# Side-chain swaps in a minibinder against a YCII-related protein

The target was the YCII-related domain-containing protein from an Anaerolineae bacterium.

Target sequence: MYVINYTPGAAWIAGQSISDQPLMEHSSYLQQLFDEQRLLFAGPFLDNAGGMAIISVQNEVEAQAIVNCDPAVVNQIFQASLHPWLTLFDSHAGKSLKSRSANEA

Starting binder sequence: MTLEELRGKSRAELIRLATRLAREVKRKYGRRFGARIPRNPTKQEAEILLSFVINYDPNSPEAREARRLKAALKEVQ

Computed backbone of the complex, before any changes:
Amino acid sequence: MYVINYTPGAAWIAGQSISDQPLMEHSSYLQQLFDEQRLLFAGPFLDNAGGMAIISVQNEVEAQAIVNCDPAVVNQIFQASLHPWLTLFDSHAGKSLKSRSANEA
Amino acid sequence: MTLEELRGKSRAELIRLATRLAREVKRKYGRRFGARIPRNPTKQEAEILLSFVINYDPNSPEAREARRLKAALKEVQ
């Protein structure tokens, strides 16, 4: 798995929230990745510092191609860093463990 | 609903209207509208949801309503 960390780029409109940035094509791009089952999680940081995506692809070449083709990166609204990621904690239990314990009791 | 009518609404009512609109779009398009809708969105979360409604189908009646809601929501504290 890979993490894409988005931060404001040169074309980011200073003083405006993420919801007011010209990110329409980026939203469509993420929706396409989601439909292709290549996007596991994505969302904006609520402090307007940017956003993050977690993608499921076979190798770094494919992951880098996803970043390079992202309209937000192409249009410099975001800059992006790509990070191969080890899921050290993969617990359905943060929320599910409490739910399972209630059901089993 | 017109922008003028929306400007008469409270912050909480505007958030409820935005959430309802996003849920209607999700129901209409299913998985193709991929955004997760928080149960009790904040003002900022509602604005983000409205941006996704607009971006999903910019020429739809839902996008036109979302633009009006977003404009009204930005005007309240």

All structures and binding outcomes described here were computed predictions, and none was measured in an experiment.

## 1. Phe33→Trp + Glu47→Asn

In the model, Phe33→Trp + Glu47→Asn appeared to leave the starting design no better or worse at binding. Binder Phe33 had grazed target Gln31, whereas Trp33 found no lasting partner, and binder position 47 stayed at the edge of target Ser19. Elsewhere, binder Arg32 gained a salt bridge with target Asp35, possibly offsetting contacts lost by binder Gly34, Phe52 and Lys70. Neither swap was kept.

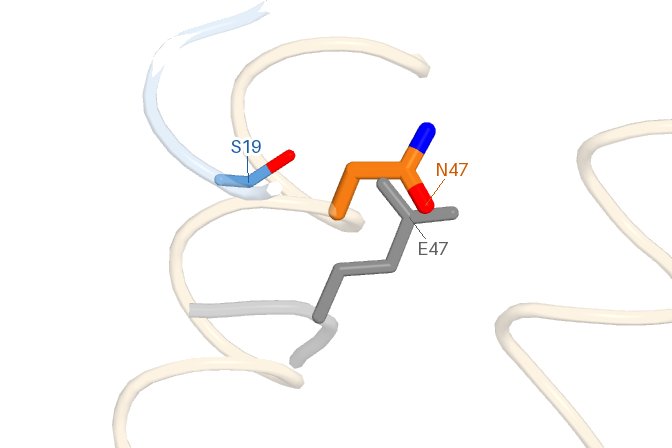
Glu47→Asn beside target Ser19, with the old side chain in gray, the new one in orange and the target in blue. The close-ups each come from a single predicted structure, whose polar contacts are dashed; the text follows the consensus of the predictions, so the two can differ.

## 2. Gln44→Ile + Glu45→Thr

When Gln44→Ile + Glu45→Thr was introduced, predicted binding was essentially unchanged. Both original residues, in binder helix 3, had rested against target Leu46, and Gln44 had hydrogen-bonded to its backbone. Their replacements only brushed Leu46, and the isoleucine side chain could not form that bond. The starting design remained the best design so far.

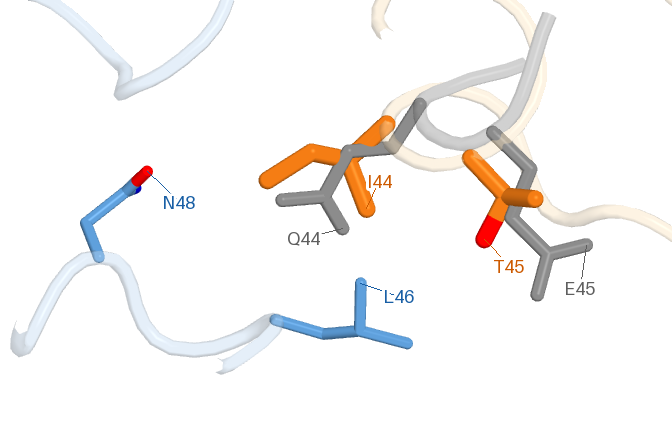
Gln44→Ile + Glu45→Thr with target Leu46 and Asn48.

## 3. Arg31→Val + Leu50→Ile

Against the best design so far, the Arg31→Val + Leu50→Ile variant was predicted to bind tighter. Binder loop residue Arg31 had skimmed target Gln31, Phe34 and Asp35, while Val31 skimmed only Phe34. Binder position 50, in helix 3, had no stable target contact with either side chain. No new interaction explained the gain, and both swaps were carried forward.

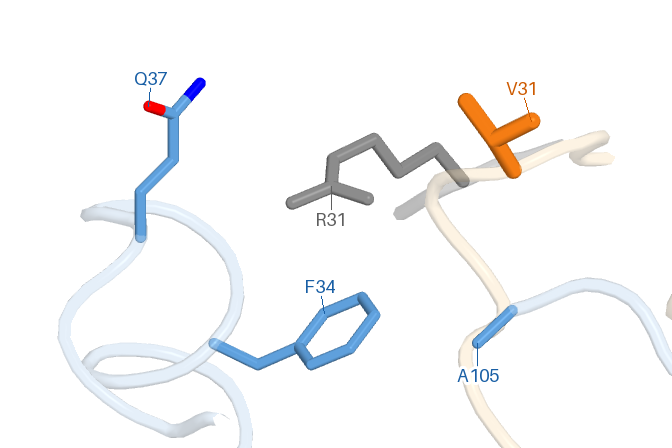
Arg31→Val with target Phe34, Gln37 and Ala105.

## 4. Val31→Ile + Gly34→Trp

As modelled, Val31→Ile + Gly34→Trp left the design worse at binding. Both binder loop positions lost their light contact with target Phe34, and binder Arg32 lost its backbone hydrogen bond to target Gln31, although binder Phe33 settled against both target residues. The added bulk may have rearranged the loop unfavorably. The swaps were discarded.

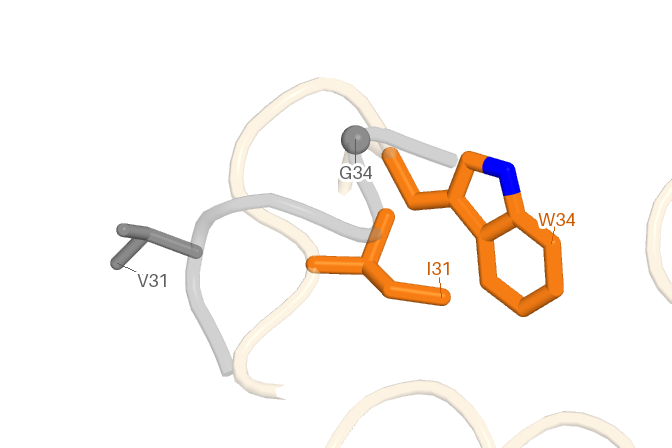
Val31→Ile + Gly34→Trp, with the old binder laid onto the new pose and no target residue close enough to draw.

## 5. Glu47→Gln

Introducing Glu47→Gln into the best design so far improved predicted binding. This helix 3 position touched target Ser19 only lightly before and after, so the contacts did not explain the result. Removing a negative charge may have helped, although uncharged asparagine had brought no gain as part of the pair in step 1. Gln47 was kept.

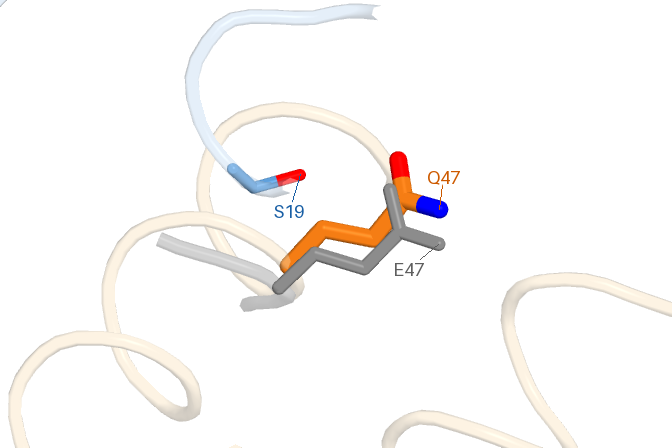
Glu47→Gln beside target Ser19.

## 6. Tyr56→Arg + Glu65→Leu

The Tyr56→Arg + Glu65→Leu variant was predicted to bind far more weakly than the best design so far. In binder helix 3, Tyr56 had lain against target Gln31, and Arg56 made a hydrogen bond to it instead. Binder Pro58 also lost its packing with target Met24. Reduced packing was a plausible cause, but the helix 4 swap at position 65 could have contributed despite having no persistent target contact. Both were dropped.

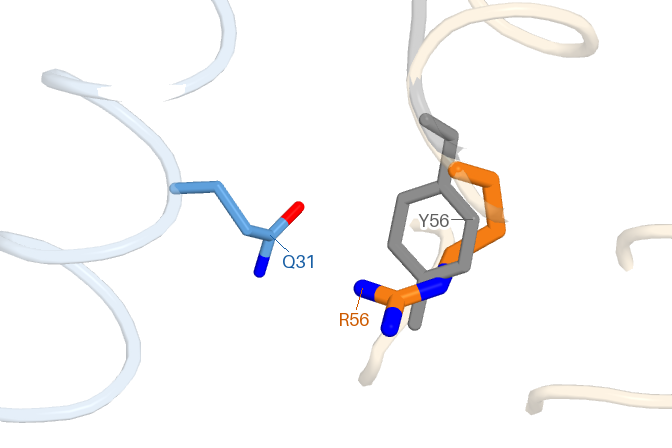
Tyr56→Arg beside target Gln31.

## 7. Gln44→Glu + Lys74→Arg

In the model, Gln44→Glu + Lys74→Arg appeared to make binding far worse. Binder Glu44 lost the packing and hydrogen bond that glutamine had made with target Leu46, while Arg74, in binder helix 4, preserved the salt bridge with target Asp20. This step could not separate the effects of the two swaps, and neither was retained.

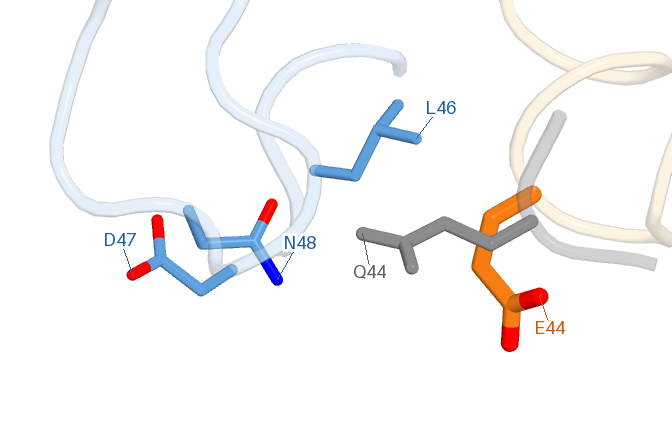
Gln44→Glu with target Leu46, Asp47 and Asn48.

## 8. Ser51→Phe + Ile54→Glu

When Ser51→Phe + Ile54→Glu was introduced, predicted binding was greatly weakened. In binder helix 3, Ser51 had sat against target Ser19 and hydrogen-bonded to its backbone, and Ile54 had grazed target Met24. The variant could not be placed reliably on the target, so its contacts were unknown. A large ring in a tight space, or a charge beside methionine, may have been responsible. The pair was rejected.

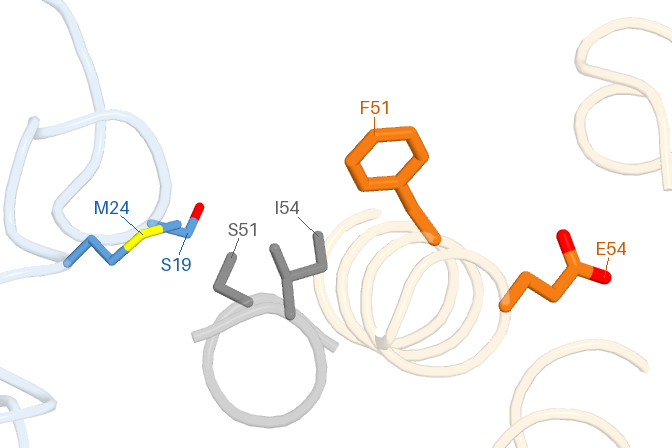
Ser51→Phe + Ile54→Glu laid onto the earlier design's pose, with target Ser19 and Met24.

## 9. Val31→Tyr + Ser51→Thr

Compared with the best design so far, the Val31→Tyr + Ser51→Thr variant was predicted to bind tighter. Binder Tyr31 only brushed target Phe34, as valine had. Binder Thr51 lost serine's hydrogen bond to target Ser19 and met that residue more loosely. The contacts therefore did not account for the gain, and neither swap could be credited alone. Both were carried forward.

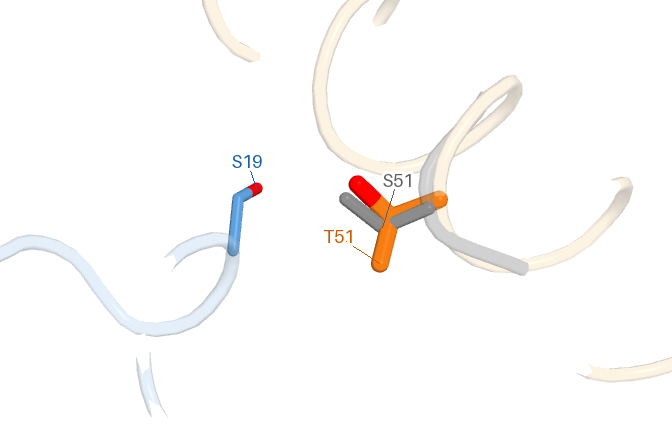
Ser51→Thr beside target Ser19.

## 10. Glu45→Tyr + Lys74→Leu

As modelled, Glu45→Tyr + Lys74→Leu left the design much worse at binding. Binder Tyr45 still rested on target Leu46, but uncharged Leu74 could not maintain the salt bridge with target Asp20. Binder Lys70 paired with Asp20 instead. The loss could have reflected the missing charge, the bulky ring or both, and the swaps were dropped.

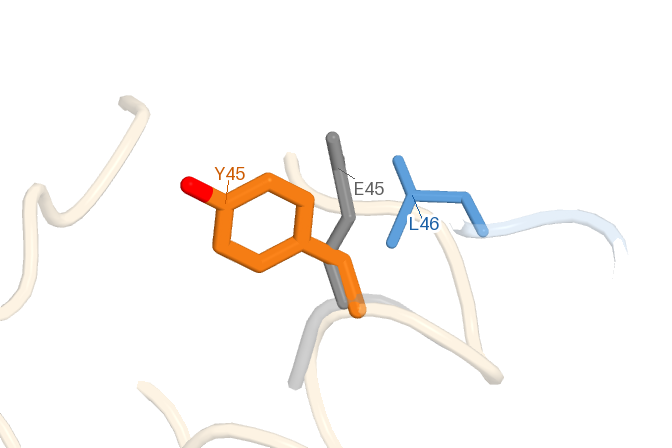
Glu45→Tyr beside target Leu46.

## 11. Asn55→Tyr

Introducing Asn55→Tyr into the best design so far improved computed binding. Asn55, in binder helix 3, had packed against target Met24 and Ser27. Tyrosine kept those contacts, reached target Leu23 and hydrogen-bonded to the backbone of target Gln21. Its ring probably covered the nonpolar leucine and methionine surface better than the short amide had. Tyr55 was kept.

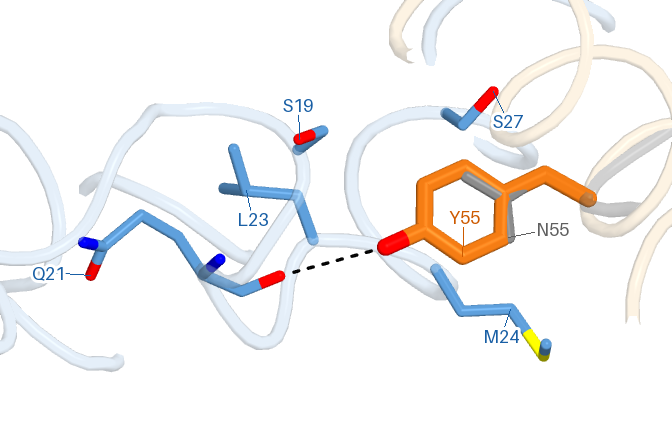
Asn55→Tyr with target Ser19, Gln21, Leu23, Met24 and Ser27.

## 12. Gly34→Trp + Ile48→Leu

The Gly34→Trp + Ile48→Leu variant was predicted to bind far more weakly than the best design so far. Binder Trp34 pressed against target Phe34, which glycine had only grazed. In binder helix 3, Leu48 stayed on target Pro44 but exchanged nonpolar target Ile18 for polar Ser19. A poorer hydrophobic fit was one possible cause, and replacing the flexible loop glycine, as in step 4, was another. Neither swap was retained.

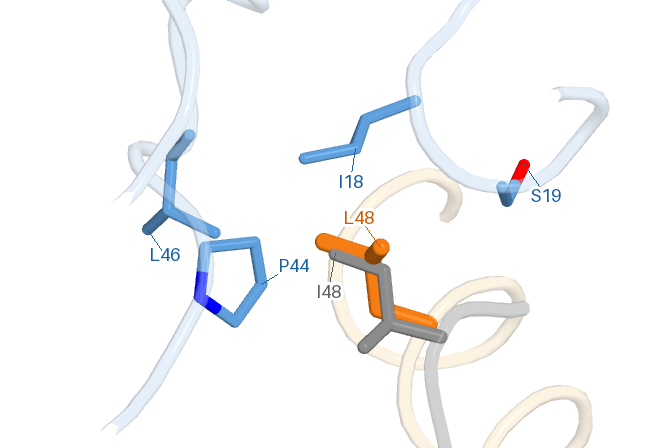
Ile48→Leu with target Ile18, Ser19, Pro44 and Leu46.

## 13. Glu45→Leu

In the model, Glu45→Leu alone appeared to make binding far worse. Leucine lay against target Leu46 as glutamate had, but binder Gln44 lost its own packing there and gained a hydrogen bond to target Asn48. Binder Arg32 traded its backbone hydrogen bond to target Gln31 for contact with target Phe34. The apparent hydrophobic match may thus have shifted how the binder sat. The swap was discarded.

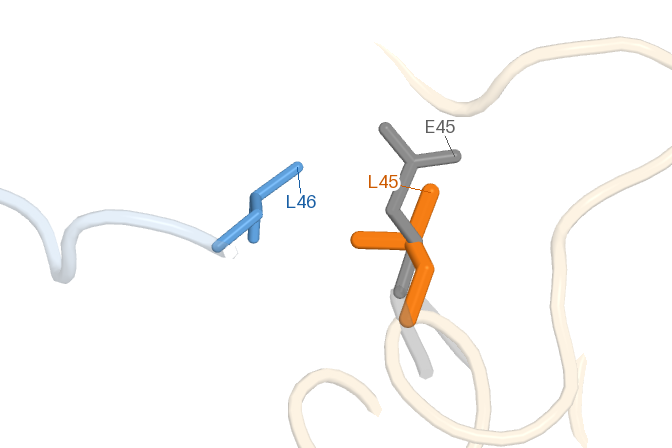
Glu45→Leu beside target Leu46.

## 14. Gln44→Glu

When Gln44→Glu was introduced by itself, predicted binding was essentially unchanged. Binder position 44 again lost its packing and hydrogen bond with target Leu46, so these seemed dispensable, consistent with step 2. This pointed to Lys74→Arg as the likelier cause of the loss in step 7, although the surrounding design had since changed. Gln44 stayed in place.

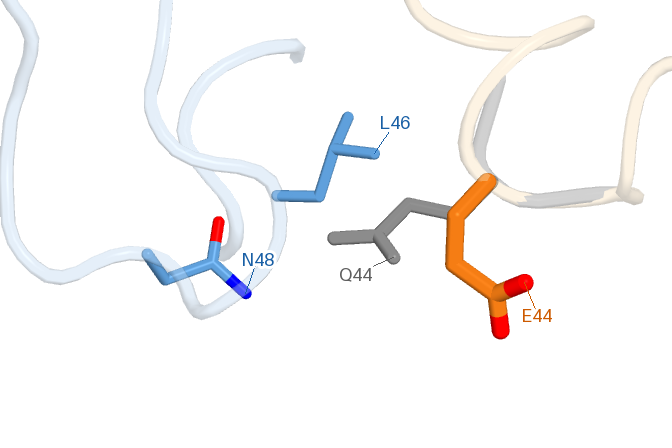
Gln44→Glu with target Leu46 and Asn48.

## 15. Phe52→Trp

Against the best design so far, the Phe52→Trp variant was predicted to bind more weakly. Phe52, in binder helix 3, had lightly touched target Ser27 and Gln31, whereas tryptophan sat firmly against Ser27. The closer contact did not explain the loss, though the larger ring may have been harder to accommodate. The swap was not kept.

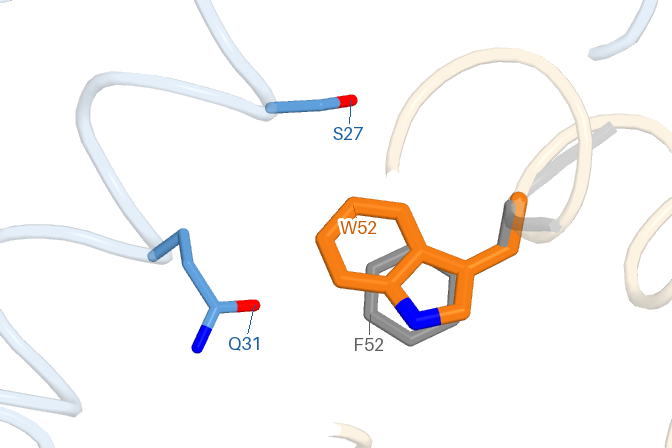
Phe52→Trp with target Ser27 and Gln31.

## 16. Gln47→Ala + Tyr55→Phe

As modelled, Gln47→Ala + Tyr55→Phe left binding no better or worse. Binder Ala47 grazed target Ser19 as glutamine had. Binder Phe55 lost the hydrogen bond to target Gln21 but still covered target Leu23, Met24 and Ser27, suggesting that the ring mattered more than the hydroxyl. Neither swap was adopted.

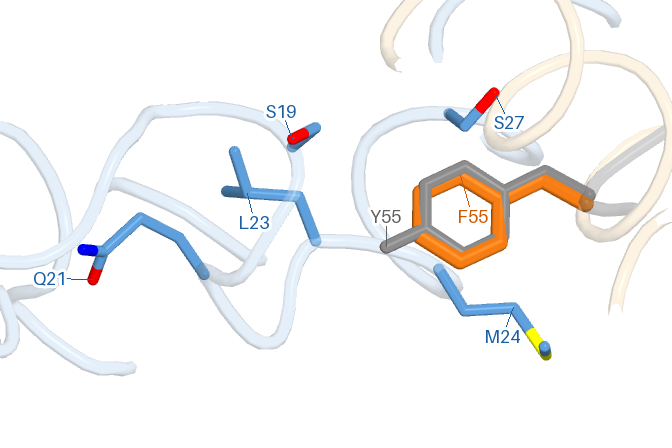
Tyr55→Phe with target Ser19, Gln21, Leu23, Met24 and Ser27.

## Final design

The overall best design came from step 11 and carried Arg31→Tyr + Glu47→Gln + Leu50→Ile + Ser51→Thr + Asn55→Tyr. It was predicted to bind far better than the starting design, and its interface was modelled with confidence.

Final binder sequence: MTLEELRGKSRAELIRLATRLAREVKRKYGYRFGARIPRNPTKQEAQILITFVIYYDPNSPEAREARRLKAALKEVQ

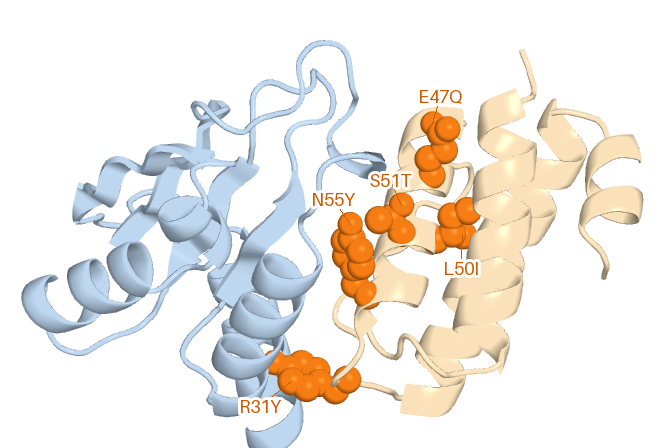
The final complex, with the target in pale blue, the binder in pale orange and side chains that differ from the start as orange spheres.

## What the target wanted from a binder

The predictions favored an interface centered on binder helix 3. An aromatic ring at position 55 covered target Leu23, Met24 and Ser27, and Ile48 met nonpolar target Ile18 and Pro44. The best design also had a small threonine at binder position 51 against target Ser19, glutamate at 45 against target Leu46, tyrosine at 56 against target Gln31, and an uncharged residue at 47.

Around this center, binder Lys74 paired with target Asp20, and binder Lys70 hydrogen-bonded to the backbone of target Ser19. In the binder loops of the final model, Tyr31 rested on target Phe34, Arg32 engaged target Gln31 and Asp35, and Pro58 lay against target Met24.

The predictions disfavored leucine at binder position 45 strongly and tryptophan at 52 less so. Binder Trp34, Tyr45, Leu48, Phe51, Glu54, Arg56, Leu65 and either replacement of Lys74 also looked best avoided, although each was tested only in a pair. Added bulk was not favored in general, and its clearest predicted benefit came where it reached the target's Leu23 and Met24.